# Fitting a nanobody to a 4'-phosphopantetheinyl transferase

Target, a 4'-phosphopantetheinyl transferase superfamily protein from Mycoplasmatota: MISIDLTKIKRFRKISFQAIKRILHPAEIEDFLNLDKTKKTIFLATRWALKECIFKIDNSLFEFKNILIEKTTNGKYIFKDFQLSTTNEDGYVVAVAFKS

Starting nanobody: QVQLQESGGGLVQAGGSLRLSCKASGINLRRFDSTWYRQAPGKERELVALIDPDDRIVTVDSVKGRFTISRDNVQNTVYLEMNNLKPEDTAVYYCNADNVDTGLDYWGQGTQVTVSS

In silico complex, binder last:
């Protein structure tokens, strides 16, 4: 099963902290709070796009706050047995997820 | 009527410790995200620490290792244990309880913490 999501980064510029808590796992919130302001918006957009892709493959994963996506030192995203990738350009994030 | 009451603030010398308490009435804190915020004069309010209903904790780097959030479900109280206090910790500390699923959002009136050098 493969999924794709396109997300406009600007959608996350002025979202409330309550909305952030619906999207991010507590460990991701800790990372988010410690980022420079210039990186917070793209972090949110990227995590949203990845979780949308995960949800499209497995609809039981509808509570995004319970999905913890980890990132390795070489930039690879990790969640269960999903294969995940992202890119961004011109104010958009594209995410792809695959699970066999 | 819902009420959050902070206590335990005050004046302390750098290197000292304080324990803030936030006692709730009218709600059960175990069903809420409980958050300590602080606001220094001329600055925006900032999150310090959070504990969710599943006891998962968020702590900002500036206070990590010095501040510890906890919840006592019997006393319906959230605590902030503050150790090795620094002048830059001087602020009004606010207790917040919110539930993201229902949209309920409650705030205390704040307690002043002043750290002298």
């Amino acid at each position: 099963m493969i999924s794709i999501d396109l997300t406009k980064i600007k959608r996350f510029r002025k979202i409330s902290f309550q909305a952030i808590k619906r999207i991010l796992h507590p460990a991701e919130i800790e990372d988010f709070l410690n980022l420079d302001k210039t990186k917070k918006t793209i972090f949110l957009a990227t995590r949203w796009a990845l979780k949308e892709c995960i949800f499209k493959i497995d609809n039981s994963l509808f509570e995004f706050k319970n999905i913890l996506i980890e990132k390795t030192t070489n930039g690879k995203y990790i969640f269960k047995d999903f294969q995940l990738s992202t890119t961004n350009e011109d104010g958009y994030v594209v995410a792809v997820a695959f699970k066999s | 009527q819902v009420q959050l009451q902070e206590s335990g603030g005050g004046l302390v010398q750098a290197g000292g410790s304080l324990r803030l308490s936030c006692k709730a009435s009218g709600i059960n804190l175990r069903r809420f995200d409980s958050t300590w915020y602080r606001q220094a004069p001329g600055k925006e309010r900032e999150l310090v620490a959070l504990i969710d209903p599943d006891d998962r904790i968020v702590t900002v780097d500036s206070v990590k290792g010095r501040f510890t959030i906890s919840r006592d479900n019997v006393q319906n109280t959230v605590y902030l244990e503050m150790n090795n206090l620094k002048p830059e910790d001087t602020a009004v500390y606010y207790c917040n309880a919110d539930n993201v699923d229902t949209g309920l959002d409650y705030w205390g009136q704040g307690t002043q913490v002043t750290v002298s050098s």

The site is a helical surface where the target's basic K21 and R22 lie near its nonpolar F17, P26, I29 and L33 and its acidic E30. All structures here are modeled, so every effect on binding is a prediction, not a measurement.

Numbering runs sequentially along each chain, without an antibody scheme. Changes are always in the binder, and each mutant is built on and compared with the working design, the best so far.

## The CDR2 and CDR3 contacts

Problem: In CDR2, R56 rests against target P26 and hydrogen-bonds to target N66. Is R56Y predicted to improve or worsen binding?

Solution: Worsen it greatly, so R56 stays. The mutant cannot be placed reliably, perhaps because tyrosine cannot reproduce the flexible arginine's bond to N66.

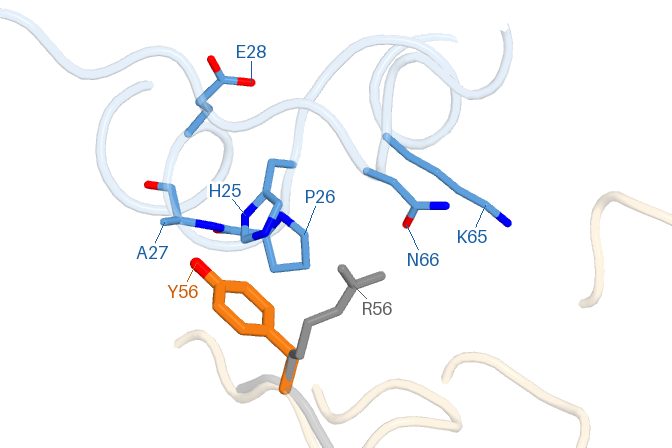
R56Y overlaid on the earlier pose near target P26 and N66, with the old side chain gray, the new one orange and target residues blue. These views use one predicted model apiece and draw its polar contacts as dashes; some don't hold up in repeat predictions, and the text doesn't count them.

Problem: In CDR3, D98 hydrogen-bonds to target Q18 and forms a salt bridge with target K21. Would you expect D98K to help engagement?

Solution: No, it should hinder it severely, and is dropped. No dependable pose emerges; a positive charge probably repels the lysine that aspartate attracts.

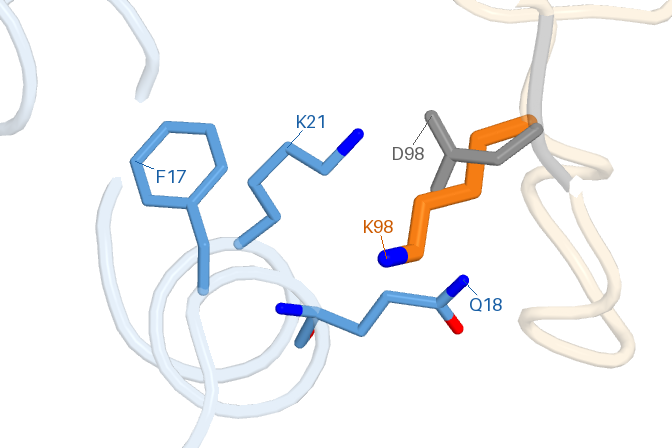
D98K overlaid on the earlier pose near target F17, Q18 and K21.

Problem: L104 in CDR3 only grazes target Q18. Good or bad for predicted binding: L104D?

Solution: Neither, so L104 stays. Aspartate also just grazes Q18. Binder D101 loses both a salt bridge with target K65 and an unfavorable approach to target E63, effects that may cancel.

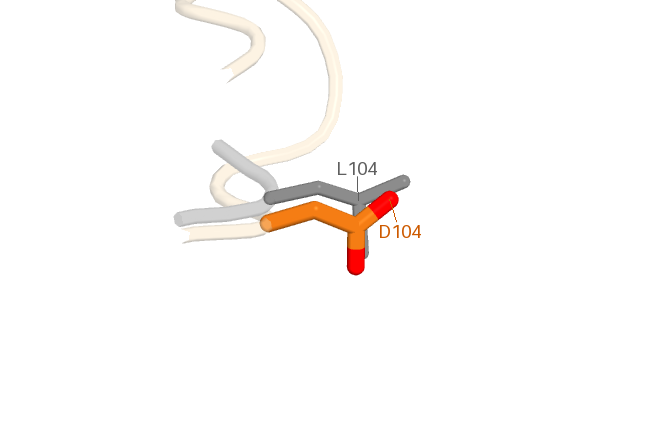
L104D, with no target residue close enough to draw.

Problem: R56 meets target P26 and N66, while T59 (CDR2) brushes target E30 and D105 (CDR3) brushes target Q18. Does R56Y+T59M+D105V improve or worsen modeled binding?

Solution: It worsens it greatly and is discarded. The pose is uncertain. R56Y alone does similar damage, so the other changes cannot be judged.

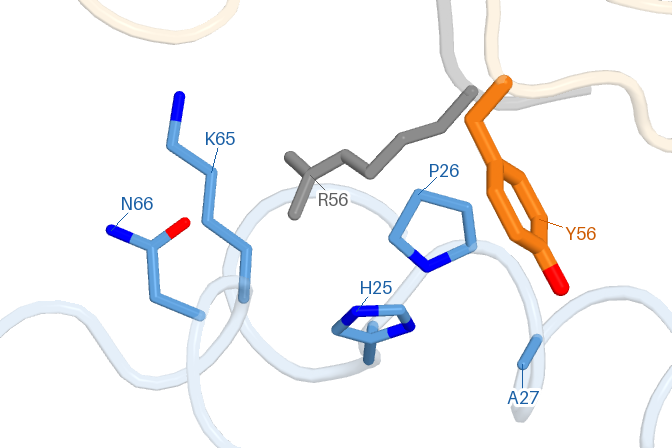
R56Y near target P26, K65 and N66.

## CDR3 beside Q18 and R22

Problem: D105 has only that faint contact with target Q18. Would you expect D105N alone to help?

Solution: Yes, it should help, and it enters the working design. Asparagine removes a charge while keeping the shape, but makes no lasting target contact, so contacts do not explain the gain.

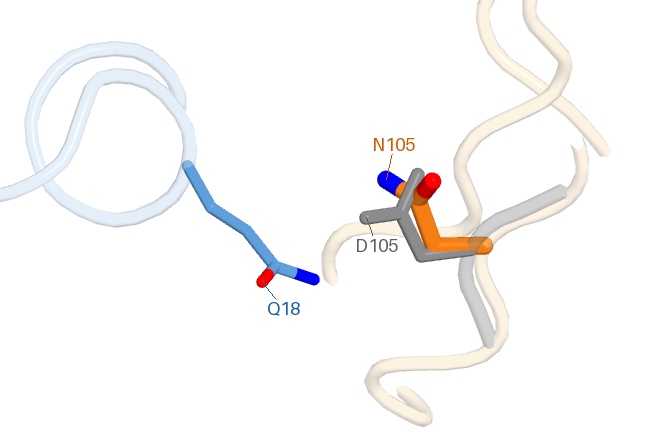
D105N near target Q18.

Problem: V100 in CDR3 lies against target K21, and its backbone hydrogen-bonds to target R22. Good or bad for predicted binding: V100I?

Solution: Good, and it is kept. Isoleucine retains both contacts and also leans on R22, although D101 loses its bridge to target K65. The extra carbon probably covers more of these basic residues' nonpolar stems.

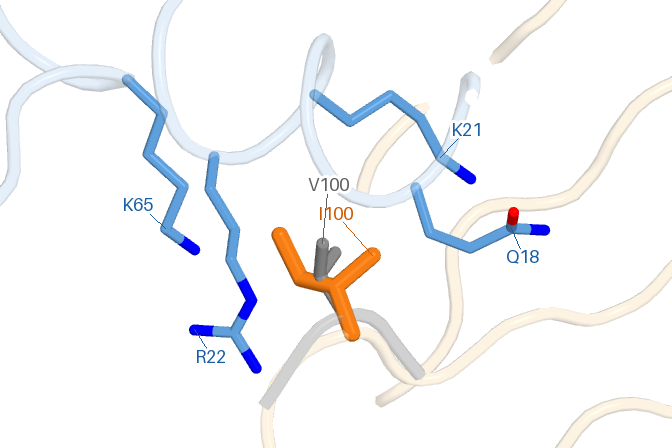
V100I among target Q18, K21, R22 and K65.

## Around P26 and K21

Problem: V58 in CDR2 nestles against target P26, I29 and E30. Is V58I predicted to improve or worsen binding?

Solution: Worsen it, so V58 stays. Isoleucine touches the same residues and D101 regains target K65, but R56 loses its bond to target N66. The added bulk may shift CDR2 in this setting.

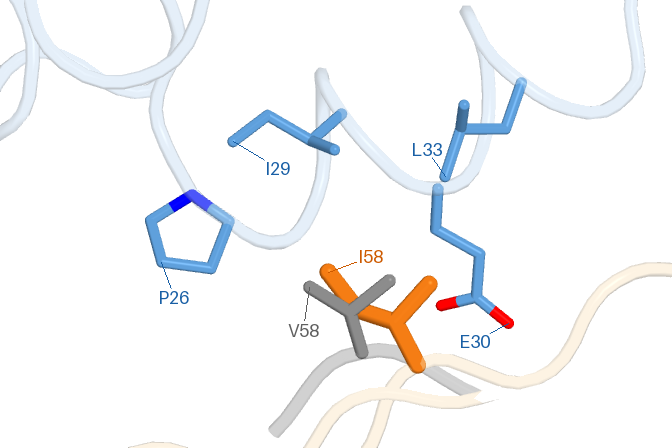
V58I beside target P26, I29, E30 and L33.

Problem: R56 still meets target P26 and N66. With N105 and I100 present, would you expect R56Y to help?

Solution: No, it should hinder engagement severely, and is set aside. Placement is again unreliable, suggesting that this arrangement still depends on arginine.

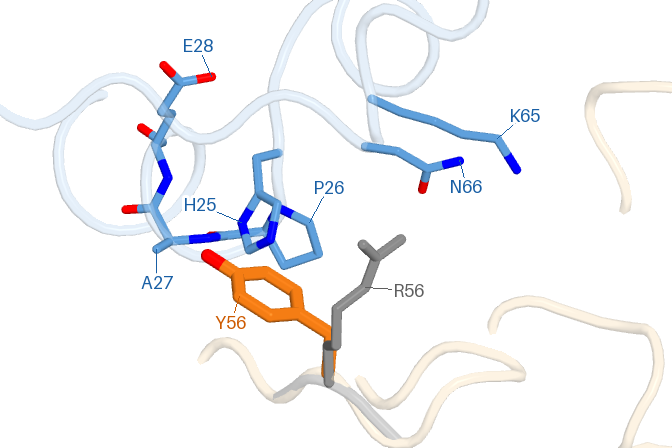
R56Y overlaid on the earlier pose near target P26 and N66.

Problem: L50 in CDR2 makes only glancing contact with target K21. Good or bad for predicted binding: L50S?

Solution: Very bad, so L50 stays. No trustworthy pose is found. So faint a contact hardly explains this; leucine may support neighboring binder side chains in a way small, polar serine cannot.

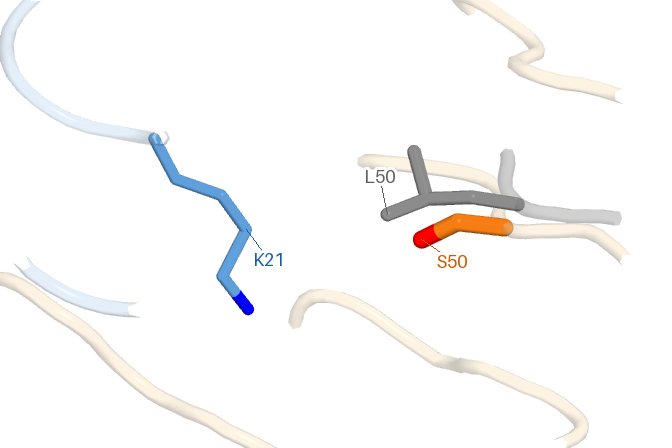
L50S near target K21.

Problem: I100 lies against target K21 and R22, with a backbone bond to R22. Does I100Y improve or worsen modeled binding?

Solution: It worsens it greatly and is dropped. Tyrosine touches target Q18 and R22 but loses K21 and the backbone bond. The ring is probably too bulky to let the loop sit close.

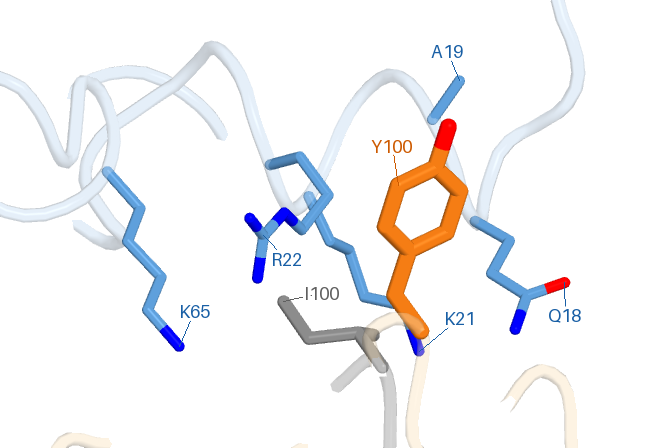
I100Y among target Q18, K21, R22 and K65.

Problem: R56 meets target P26 and N66, D98 pairs with target K21, and N105 skims target Q18. Would you expect R56M+D98W+N105Q to help?

Solution: No, it should hinder engagement severely, and none is kept. The mutant has no settled pose. Removing the side chains that bond to N66 and K21 is a plausible cause, but no single change can be blamed.

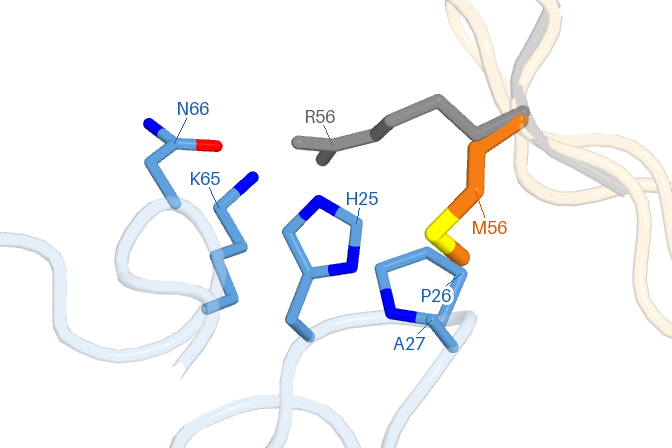
R56M overlaid on the earlier pose near target P26 and N66.

Problem: D52 in CDR2 only just reaches target P26. Good or bad for predicted binding: D52F?

Solution: Good, and it joins the working design. Phenylalanine settles against P26, probably because an aromatic face suits proline's ring better than a carboxylate does. Elsewhere, L50 gains target F17 and D101 regains target K65, while R56 releases target N66 and V58 leaves P26 and I29.

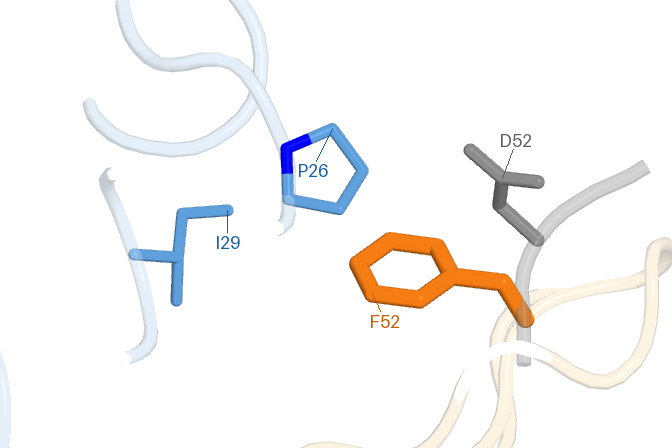
D52F beside target P26 and I29.

Problem: D98 touches and hydrogen-bonds to target Q18 while pairing with target K21. With F52 present, is D98K predicted to improve or worsen binding?

Solution: Worsen it greatly, so D98 stays. Again no reliable pose appears, consistent with repulsion from K21.

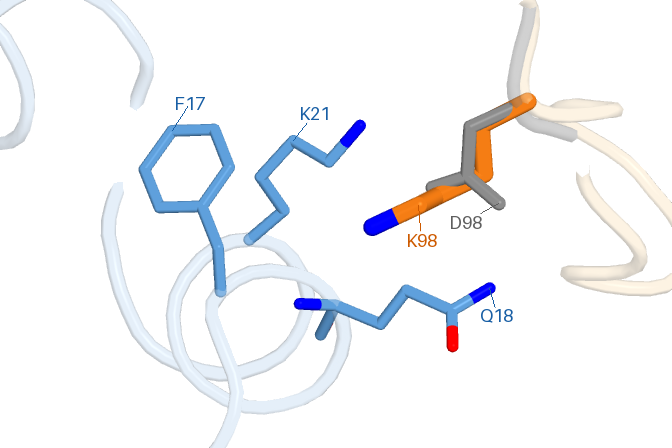
D98K overlaid on the earlier pose near target F17, Q18 and K21.

## CDR2 along P26, I29 and E30

Problem: V58 now rests only on target E30. Would you expect V58I to help here?

Solution: Yes, it should help, and it is kept. Isoleucine holds E30 and reaches target I29. The rearrangement around F52 seems to have left room for it, and R56 no longer has an N66 bond to lose.

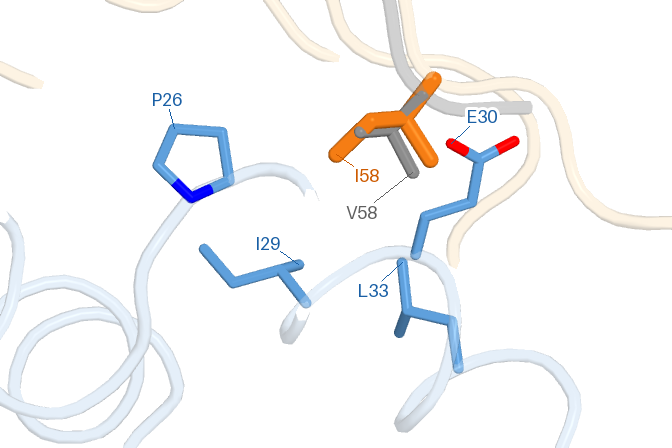
V58I beside target P26, I29, E30 and L33.

Problem: R56 now touches only target P26. Good or bad for predicted binding: R56Y?

Solution: Neither, so R56 stays. Tyrosine keeps P26 and hydrogen-bonds to target E30. With the N66 bond already gone, arginine appears to have become replaceable.

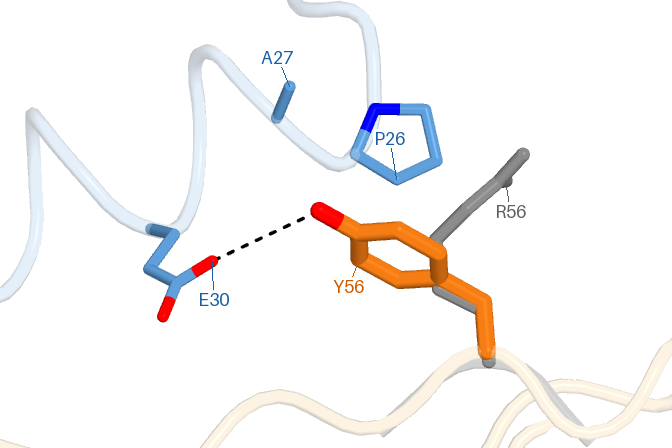
R56Y beside target P26, A27 and E30.

Problem: P53 and D54 in CDR2 have no persistent target contacts, and R56 rests on target P26. Does P53I+D54S+R56Y improve or worsen modeled binding?

Solution: It improves it, and all three are kept. Y56 again meets P26 and bonds to target E30, while I53 and S54 make no lasting contact. F52 gains target I29, I100 and the L104 backbone gain target Q18, and D101 loses target K65. Since R56Y alone is neutral, the other changes probably contribute, perhaps by reshaping the loop, but their roles cannot be separated.

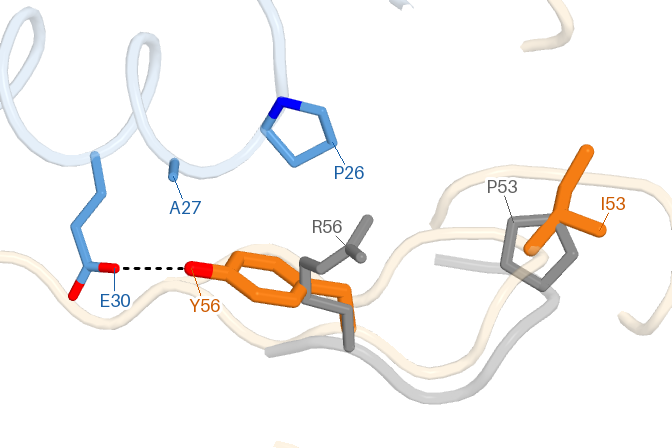
R56Y and P53I, with target P26, A27 and E30.

## The whole interface

The best design carries D52F+P53I+D54S+R56Y+V58I+V100I+D105N. It is predicted to bind far better than the start, with a confidently modeled interface.

Final nanobody: QVQLQESGGGLVQAGGSLRLSCKASGINLRRFDSTWYRQAPGKERELVALIFISDYIITVDSVKGRFTISRDNVQNTVYLEMNNLKPEDTAVYYCNADNIDTGLNYWGQGTQVTVSS

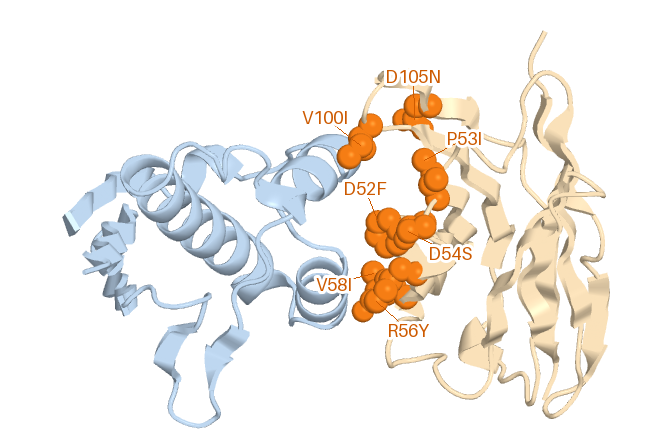
The final complex, with the target pale blue, the binder pale orange and side chains that differ from the start as orange spheres.

The predictions favor nonpolar cover for the target's F17, P26, I29 and L33, supplied by binder L47, L50, aromatic F52 and, once F52 is present, I58. At binder position 56 they favor arginine while it bonds to target N66; tyrosine, reaching target E30, fits only in the rearranged interface.

Around target K21, the models favor acidic binder D33 and D98, with medium-sized, branched I100 alongside and its backbone bonded to target R22. Uncharged asparagine is preferred to aspartate at binder position 105. The framework adds polar contacts whose importance is untested: binder E44 with target K37, D61 with target N34, and K64 with target E30.

The predictions disfavor lysine at binder position 98, tyrosine at 100 and serine at 50. At 56 and 58, the preferred side chain depends on the rest of CDR2.